# Shaping a nanobody against a DUF4426 domain-containing protein

The target is a DUF4426 domain-containing protein, possibly just one domain of it. The site spans the face of several strands, a short helical stretch and neighbouring loops, mixing aromatic, aliphatic and polar side chains.

Target sequence: MVAGFLTTAARAEQMVRYGDYQIHYIAFPSTFLQPEVAKALNIRRSKGIGVINVSVRKERPDGTTEPVSALVKGTATNQVEQQRVLDFQRVEERGGAYSLAQFLFTEGDPLRMDLEVWAEPGGRPFTVTFSTSLYPE

Starting binder, a 118-residue nanobody: EVQLQASGGGLVQPGGSLRLSCAASGITEDIYTVSWYRQAPGKQREVVATILPPDLALYQDSVEGRFTISRDMAKNTVYLQMNSLKPEDTAVYFCNAKLSGGGNHEYWGQGTQVTVSS

Computed backbone of the complex, before any changes:
């Protein structure tokens, strides 16, 4: 496996497209949040806690996008196939809705994230799979 | 070397608008958070807006609905659009960025003065 391309901390925001929908996602250590921000989001700042943020946007014909209130579910799987369910909470603010989950990690150990994203009620979920290795500092 | 340059401050009448810019240079890592802080004379520095990846914006209650934080990824620049300015918004505004790399990769820009006065 070519781990060299993916061995450093989580990189730029990732995006996958399904038709007119863009699913943006990123994972980062909770310690990268300012204390007041973490408190406002009910996120514990800890060297062993990461945050995954998912934002769904729909493209308009004019090339702009609009936010979509989506349901996100998923799991994090470690190298020994231990799987934990991600508990996403919706965070709504002006300009959109986001889905945030906290997860436990061991520094440098890869986690595989398997997400399902419902952009429309009753529709088929979009799948997003990625791996991340986090470094708290 | 990463540097943040804040600009866009000035003198404005109540009800007016200003747009602050925080331009980042020397970036070799992803930026995870950018925050705008302000400090009024005799007061503690306080966070007024924060943008998280991908584009989750959070605001202090007193500026909610009047201020908008946004990013231009192509320019590595974060903006704070300040509308309906009030005298109590008078302060020196600072941008702060925290990057994805290991260690304490936190950077502060120079302050830019915002004055709201008749």
């Amino acid at each position: 496996m070519v781990a060299g391309f993916l061995t450093t901390a989580a990189r730029a925001e990732q995006m996958v497209r399904y038709g007119d929908y863009q699913i943006h996602y990123i994972a980062f250590p909770s310690t990268f949040l300012q204390p007041e921000v973490a408190k406002a989001l009910n996120i514990r700042r800890s060297k062993g806690i990461g945050v995954i943020n998912v934002s769904v946007r729909k493209e308009r014909p004019d090339g702009t996008t609009e936010p979509v209130s989506a349901l996100v579910k998923g799991t994090a799987t470690n190298q020994v196939e231990q799987q934990r369910v991600l508990d996403f909470q919706r965070v709504e603010e002006r300009g959109g809705a986001y889905s945030l989950a906290q997860f436990l990690f061991t520094e440098g150990d890869p986690l595989r994230m398997d997400l399902e994203v419902w952009a429309e009620p009753g529709g088929r979920p979009f799948t997003v799979t990625f791996s991340t290795s986090l470094y708290p500092e | 070397e990463v540097q943040l340059q804040a600009s866009g401050g000035g003198l404005v009448q109540p009800g007016g608008s200003l747009r602050l810019s925080c331009a980042a240079s020397g970036i070799t890592e992803d930026i995870y958070t950018v925050s705008w802080y302000r400090q009024a004379p005799g007061k503690q520095r306080e966070v007024v807006a924060t943008i998280l990846p991908p584009d989750l914006a959070l605001y202090q209650d007193s500026v909610e609905g009047r201020f908008t934080i946004s990013r231009d990824m192509a320019k590595n620049t974060v903006y704070l659009q300040m509308n309906s300015l009030k005298p109590e918004d008078t302060a020196v505004y600072f941008c702060n960025a925290k990057l994805s790399g290991g260690g304490n990769h936190e950077y502060w820009g120079q302050g830019t003065q915002v004055t709201v006065s008749s």

None of these binders has been made or tested, so all structures and binding effects are computed predictions. Residues are numbered sequentially along each chain, not by an antibody scheme. Each mutant is compared with the parent, the best design so far. CDR1, CDR2 and CDR3 are the binder's variable loops.

## CDR2 and the target's strands

Q: Should I expect L56A to leave binding intact, or change it?

A: Change it for the worse, by prediction. Binder Leu56 rests against target Glu93, Tyr98 and Leu100. Alanine probably covers too little of that surface, although the mutant cannot be placed reliably enough to check. Leucine stays.

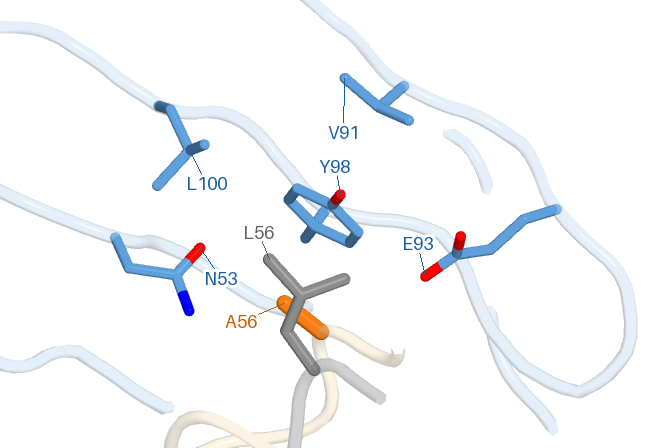
L56A near target Glu93, Tyr98 and Leu100, with the old side chain gray, the new one orange and target residues blue. In every panel, a dashed line is a polar contact in that particular model; the text follows the consensus of the predictions, so the two can differ.

Q: Does L56F strengthen binding to the target?

A: No, predicted binding gets weaker. Again there is no dependable model of the complex. Phenylalanine is hydrophobic too, but larger and flatter, which suggests that shape matters here as well as greasiness. The parent is unchanged.

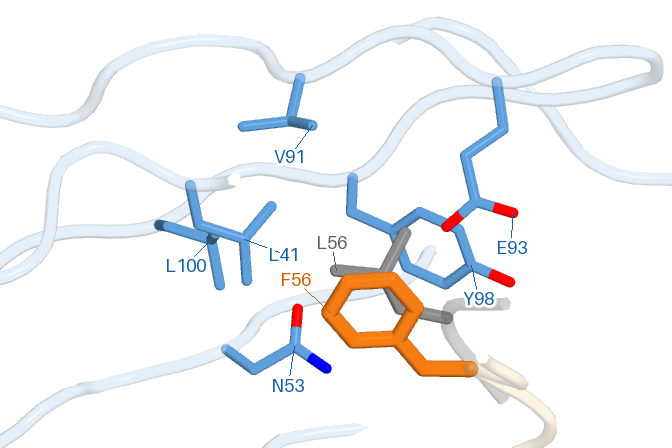
L56F among target Leu41, Val91, Glu93, Tyr98 and Leu100.

## CDR1 and CDR3

Q: Does D30T make this nanobody a weaker binder?

A: No, it is predicted to be a stronger one. In CDR1, Asp30 touches target Arg11 and Ala12 and hydrogen-bonds to the latter's backbone. Thr30 instead meets target Ile26, while binder Leu56 loses touch with target Leu100. An uncharged side chain with a methyl group may better suit the hydrophobic surface around Ile26. D30T is carried forward.

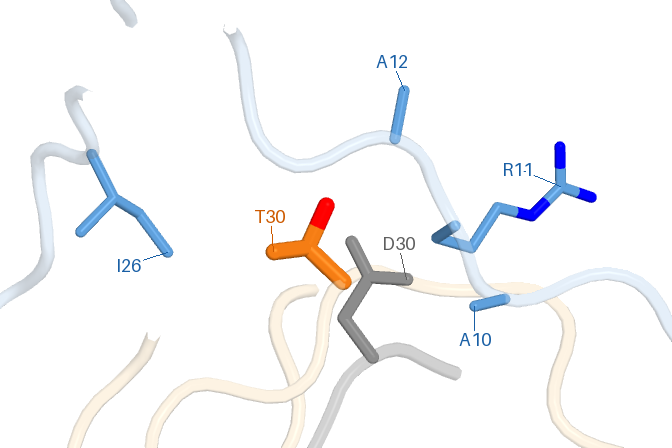
D30T with target Ala10, Arg11, Ala12 and Ile26.

Q: Would H105Q likely compromise the binder's hold?

A: Yes, the modelled hold loosens. Neither histidine nor glutamine at this CDR3 position keeps a steady contact with the target. Binder Pro53 loses its contact with target Glu13, but nothing local explains the result. His105 stays.

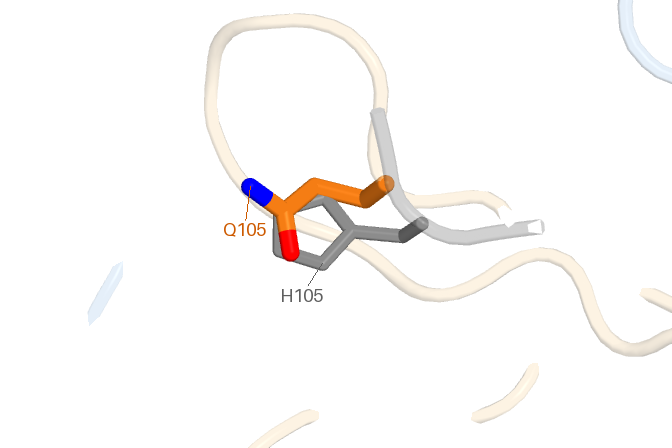
H105Q, with no target residue near enough to draw.

Q: How does N96T alter recognition of the target?

A: Predicted recognition worsens. Asn96 in CDR3 only grazes target Gln34, whereas Thr96 hydrogen-bonds to it, as does binder Glu106. However, the binder shifts position and its Pro53 leaves target Glu13. The new bonds may come at the cost of overall fit, and Asn96 is retained.

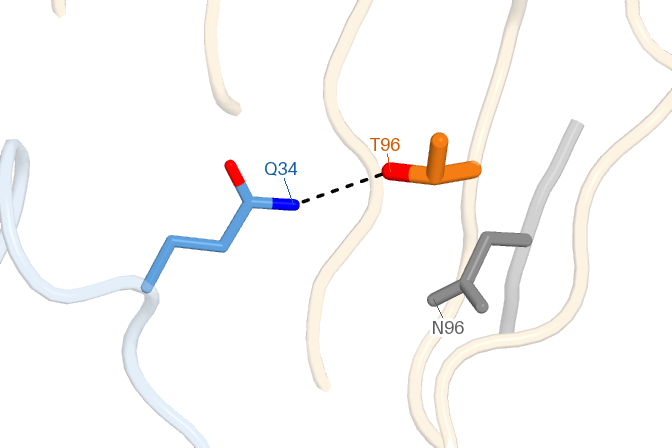
N96T beside target Gln34.

Q: Should I expect Y32H to preserve binding, or change it?

A: Expect a large change for the worse. Tyr32 in CDR1 lies against target Ile26, Phe28, Pro29 and Phe32. The mutant has no trustworthy placement, but a smaller, more polar ring plausibly suits this hydrophobic patch poorly. Tyrosine stays.

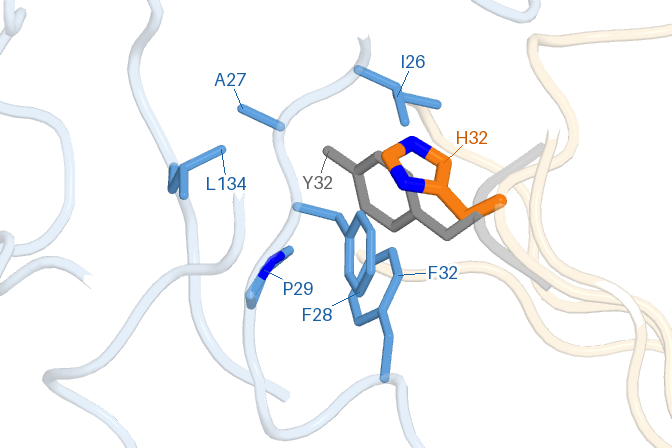
Y32H near target Ile26, Phe28, Pro29 and Phe32.

Q: Does G102S strengthen binding?

A: No, computed binding stays about the same. Gly102 in CDR3 has no lasting target contact, while Ser102 reaches target Tyr135. That added touch brings no evident benefit, so the parent keeps glycine.

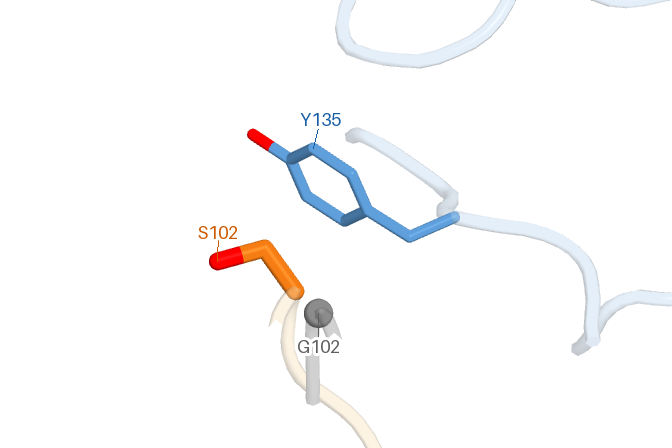
G102S beside target Tyr135.

Q: Does T33Y make the nanobody a weaker binder?

A: Yes, weaker by prediction. Thr33 in CDR1 only brushes target Phe32 and Leu33, and tyrosine engages both more fully. Yet binder Ser35 loses its hydrogen bond to target Gln34, while binder Tyr32 and Pro53 part from target Pro29 and Glu13, respectively. The bulky ring may displace its neighbours. Thr33 remains.

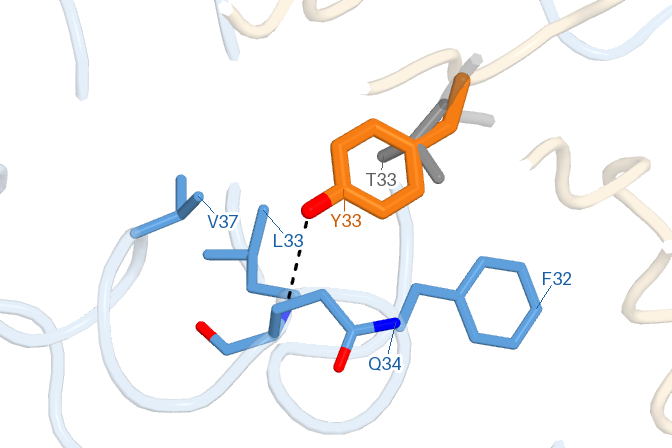
T33Y with target Phe32, Leu33, Gln34 and Val37.

Q: Would K98Y likely compromise the hold on the target?

A: Unlikely; the hold is predicted to tighten. Lys98 in CDR3 touches target Phe32, hydrogen-bonds to its backbone and forms a salt bridge with target Glu137. Tyrosine instead lies along target Thr31, Phe32, Leu33 and Gln34 and hydrogen-bonds to target Arg45. A broad neutral ring probably suits this loop, and the nearby arginine, better than a positive charge does.

Binder Thr33 also gains hydrogen bonds to target Gln34 and the Phe32 backbone, and binder Ser35 settles against Gln34. Contacts from binder Tyr32, Leu52 and Pro54 to target Pro29, Leu33 and Ser55, respectively, are lost. The parent becomes D30T+K98Y.

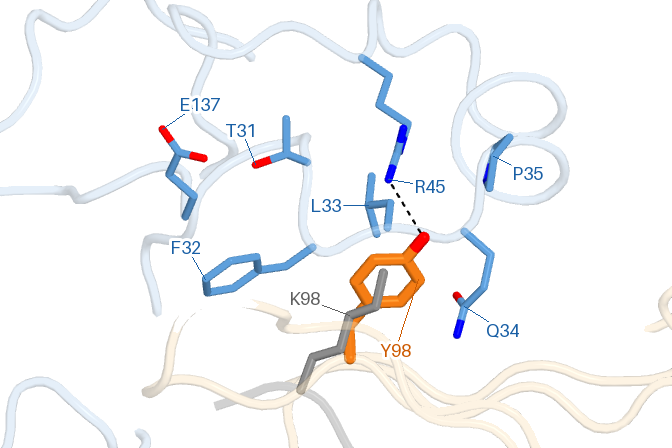
K98Y with target Thr31, Phe32, Leu33, Gln34, Arg45 and Glu137.

## The CDR2 turn and the base of CDR3

Q: How does D55G alter recognition?

A: Modelled recognition improves. Both aspartate and glycine hydrogen-bond through their backbone to the target's own Tyr98, and the backbone of binder Leu56 now does so too. Glycine's flexibility may let the turn settle more closely. The parent becomes D30T+D55G+K98Y.

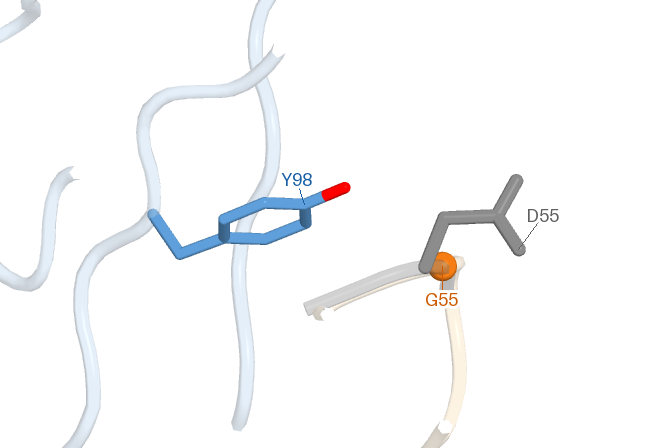
D55G beside target Tyr98.

Q: Should I expect N96G to leave binding intact, or change it?

A: Change it, and much for the worse in the prediction. In this parent, Asn96 hydrogen-bonds to target Gln34; glycine makes no stable contact. Binder Ser35 and Tyr98 also lose their packing against target Gln34 and Leu33, respectively, though binder Asn104 reaches target Phe32. Since threonine also fared worse, asparagine's particular geometry may organise this region. It stays.

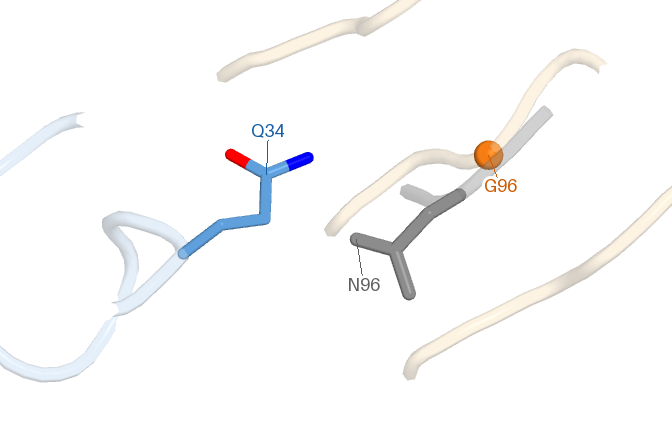
N96G beside target Gln34.

Q: Does P54T strengthen binding to the target?

A: No, predicted binding gets far weaker. Binder Pro54 nestles against target His24, Asn53 and Tyr98, while the mutant yields no reliable arrangement. Proline's ring probably both fits this surface and holds the turn in shape. Pro54 is kept.

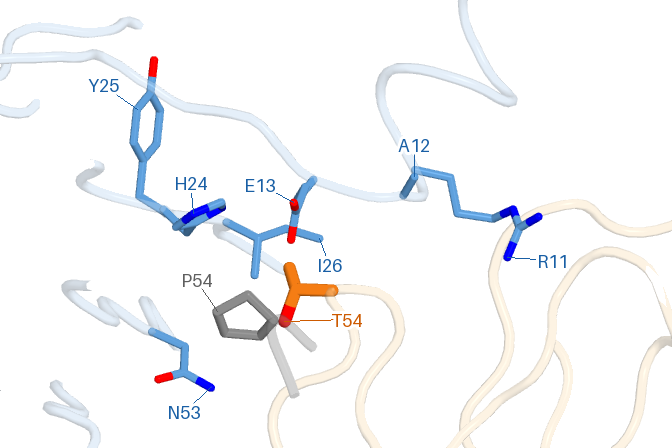
P54T near target Glu13, His24, Ile26 and Asn53.

## Around target Phe32

Q: Does Y98R make this nanobody a weaker binder?

A: Yes, it is computed to be weaker. Arginine still touches target Phe32 and Gln34, but gives up tyrosine's contact with target Leu33 and its hydrogen bond to target Arg45, where it now places a probably repulsive like charge. Binder Tyr32 also leaves target Ile26, Phe28 and Phe32, as binder Ile31 moves onto target Ala12, Ile26 and Phe32. The parent stands.

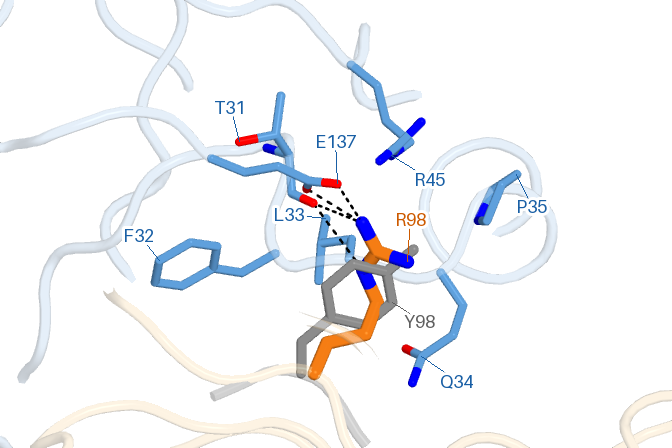
Y98R with target Phe32, Leu33, Gln34 and Arg45.

Q: Would Y32A likely compromise the binder's hold?

A: Yes, a looser hold is expected. Binder Tyr32 covers target Ala12, Ile26, Phe28 and Phe32, and alanine maintains none of these contacts. Binder Pro53 also loses target Phe28. Together with the histidine mutant, this suggests that the patch prefers a large, mostly hydrophobic ring. Tyr32 remains.

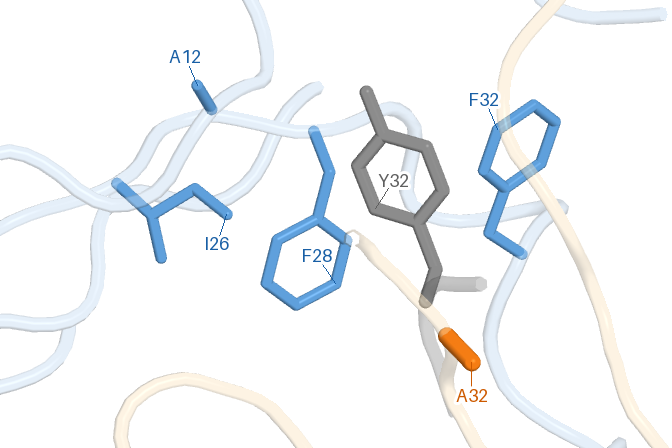
Y32A with target Ala12, Ile26, Phe28 and Phe32.

Q: How does Y98V alter the way the binder recognises the target?

A: Recognition worsens in the model. Valine keeps contact with target Phe32 and Gln34 but loses Leu33 and Arg45. Hydrogen bonds from binder Thr33 to the target Phe32 backbone and from binder Tyr37 to target Glu36 disappear, as does binder Ser35's packing against Gln34. Being neutral seems insufficient without tyrosine's reach and hydroxyl. The replacement is dropped.

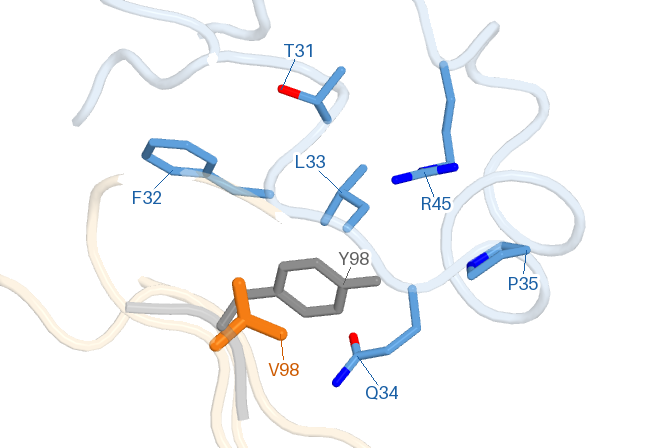
Y98V with target Phe32, Leu33, Gln34 and Arg45.

## The target's strands and C-terminal tail

Q: Should I expect G55L to preserve binding, or change it?

A: Expect a change for the worse. Leucine keeps the backbone hydrogen bond to target Tyr98 but adds no contact, while binder Pro53 and Pro54 lose target Glu13 and Tyr98, respectively. With both aspartate and leucine behind glycine, the turn seems to prefer having no side chain here. Gly55 stays.

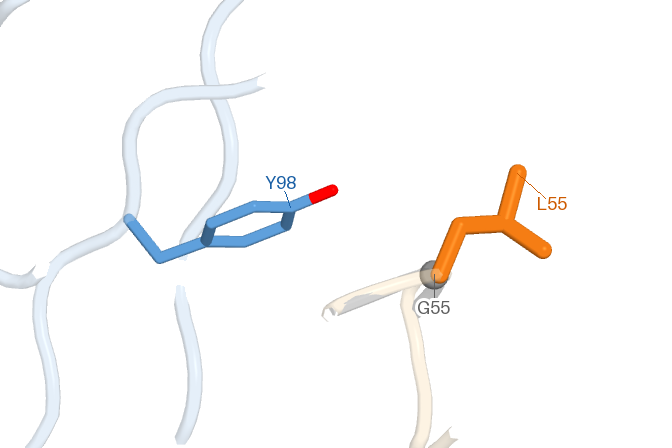
G55L beside target Tyr98.

Q: Does H105Q strengthen binding when made in the current parent?

A: No, predicted binding stays about the same. Binder His105 now touches target Phe32 and Glu137 and hydrogen-bonds to the Glu137 backbone. Glutamine keeps the packing without the bond, which may therefore contribute little. The same replacement was unfavourable earlier, so its effect depends on the parent. His105 is retained.

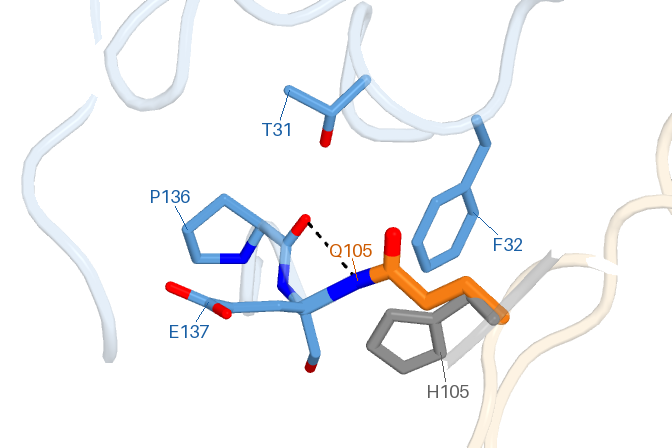
H105Q with target Thr31, Phe32, Pro136 and Glu137.

Q: Does L56V make the nanobody a weaker binder?

A: Yes, far weaker by prediction. Binder Leu56 spans target Val91, Glu93, Tyr98 and Leu100, and its backbone hydrogen-bonds to that tyrosine. Valine retains only the packing against target Tyr98, which also loses its links to binder Pro54 and Gly55. Farther away, binder Tyr98 loses its bond to target Arg45. Shorter and branched closer to the backbone, valine probably seats the turn poorly. Leu56 stays.

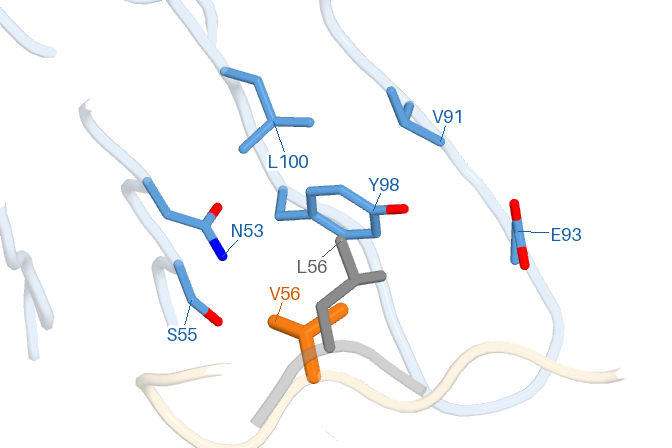
L56V among target Val91, Glu93, Tyr98 and Leu100.

## The whole interface

The best design is D30T+D55G+K98Y. It is predicted to bind far better than the starting nanobody, and its interface is modelled with confidence.

Final sequence: EVQLQASGGGLVQPGGSLRLSCAASGITETIYTVSWYRQAPGKQREVVATILPPGLALYQDSVEGRFTISRDMAKNTVYLQMNSLKPEDTAVYFCNAYLSGGGNHEYWGQGTQVTVSS

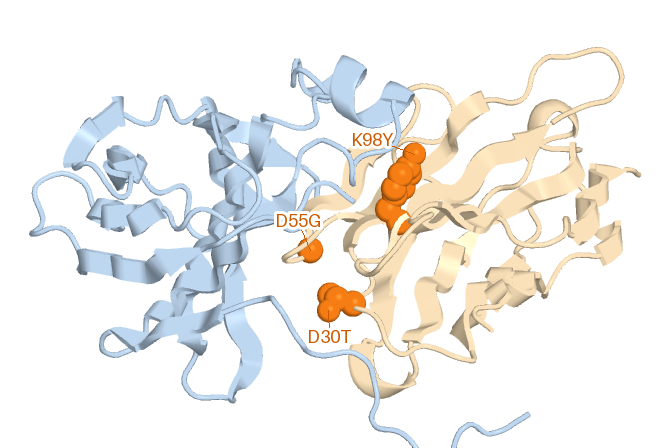
The final complex, with the target pale blue, the binder pale orange and the side chains that differ from the start as orange spheres.

The predictions favor tyrosines at binder positions 32 and 98. The first covers the hydrophobic patch of target Ile26, Phe28 and Phe32, and the second follows the target loop from Phe32 to Gln34 and bonds to Arg45. Binder Thr33, Ser35 and Asn96 surround target Gln34 with compact hydrogen-bonding groups, and threonine is preferred to aspartate at position 30.

Against the target's strands, the predictions favor a CDR2 turn of rigid Pro54, flexible Gly55 and a leucine at 56. The framework adds polar links from Tyr37, Thr68 and Arg71 to target Glu36, Arg94 and Glu13, respectively, though no mutant probes these positions directly.

The models argue against smaller residues at binder position 32, a bulky ring at 33, threonine at 54, aspartate or leucine at 55, shrinking or enlarging Leu56, threonine or glycine at 96, and a positive or short side chain at 98. They also suggest judging any new contact by what happens to those around it.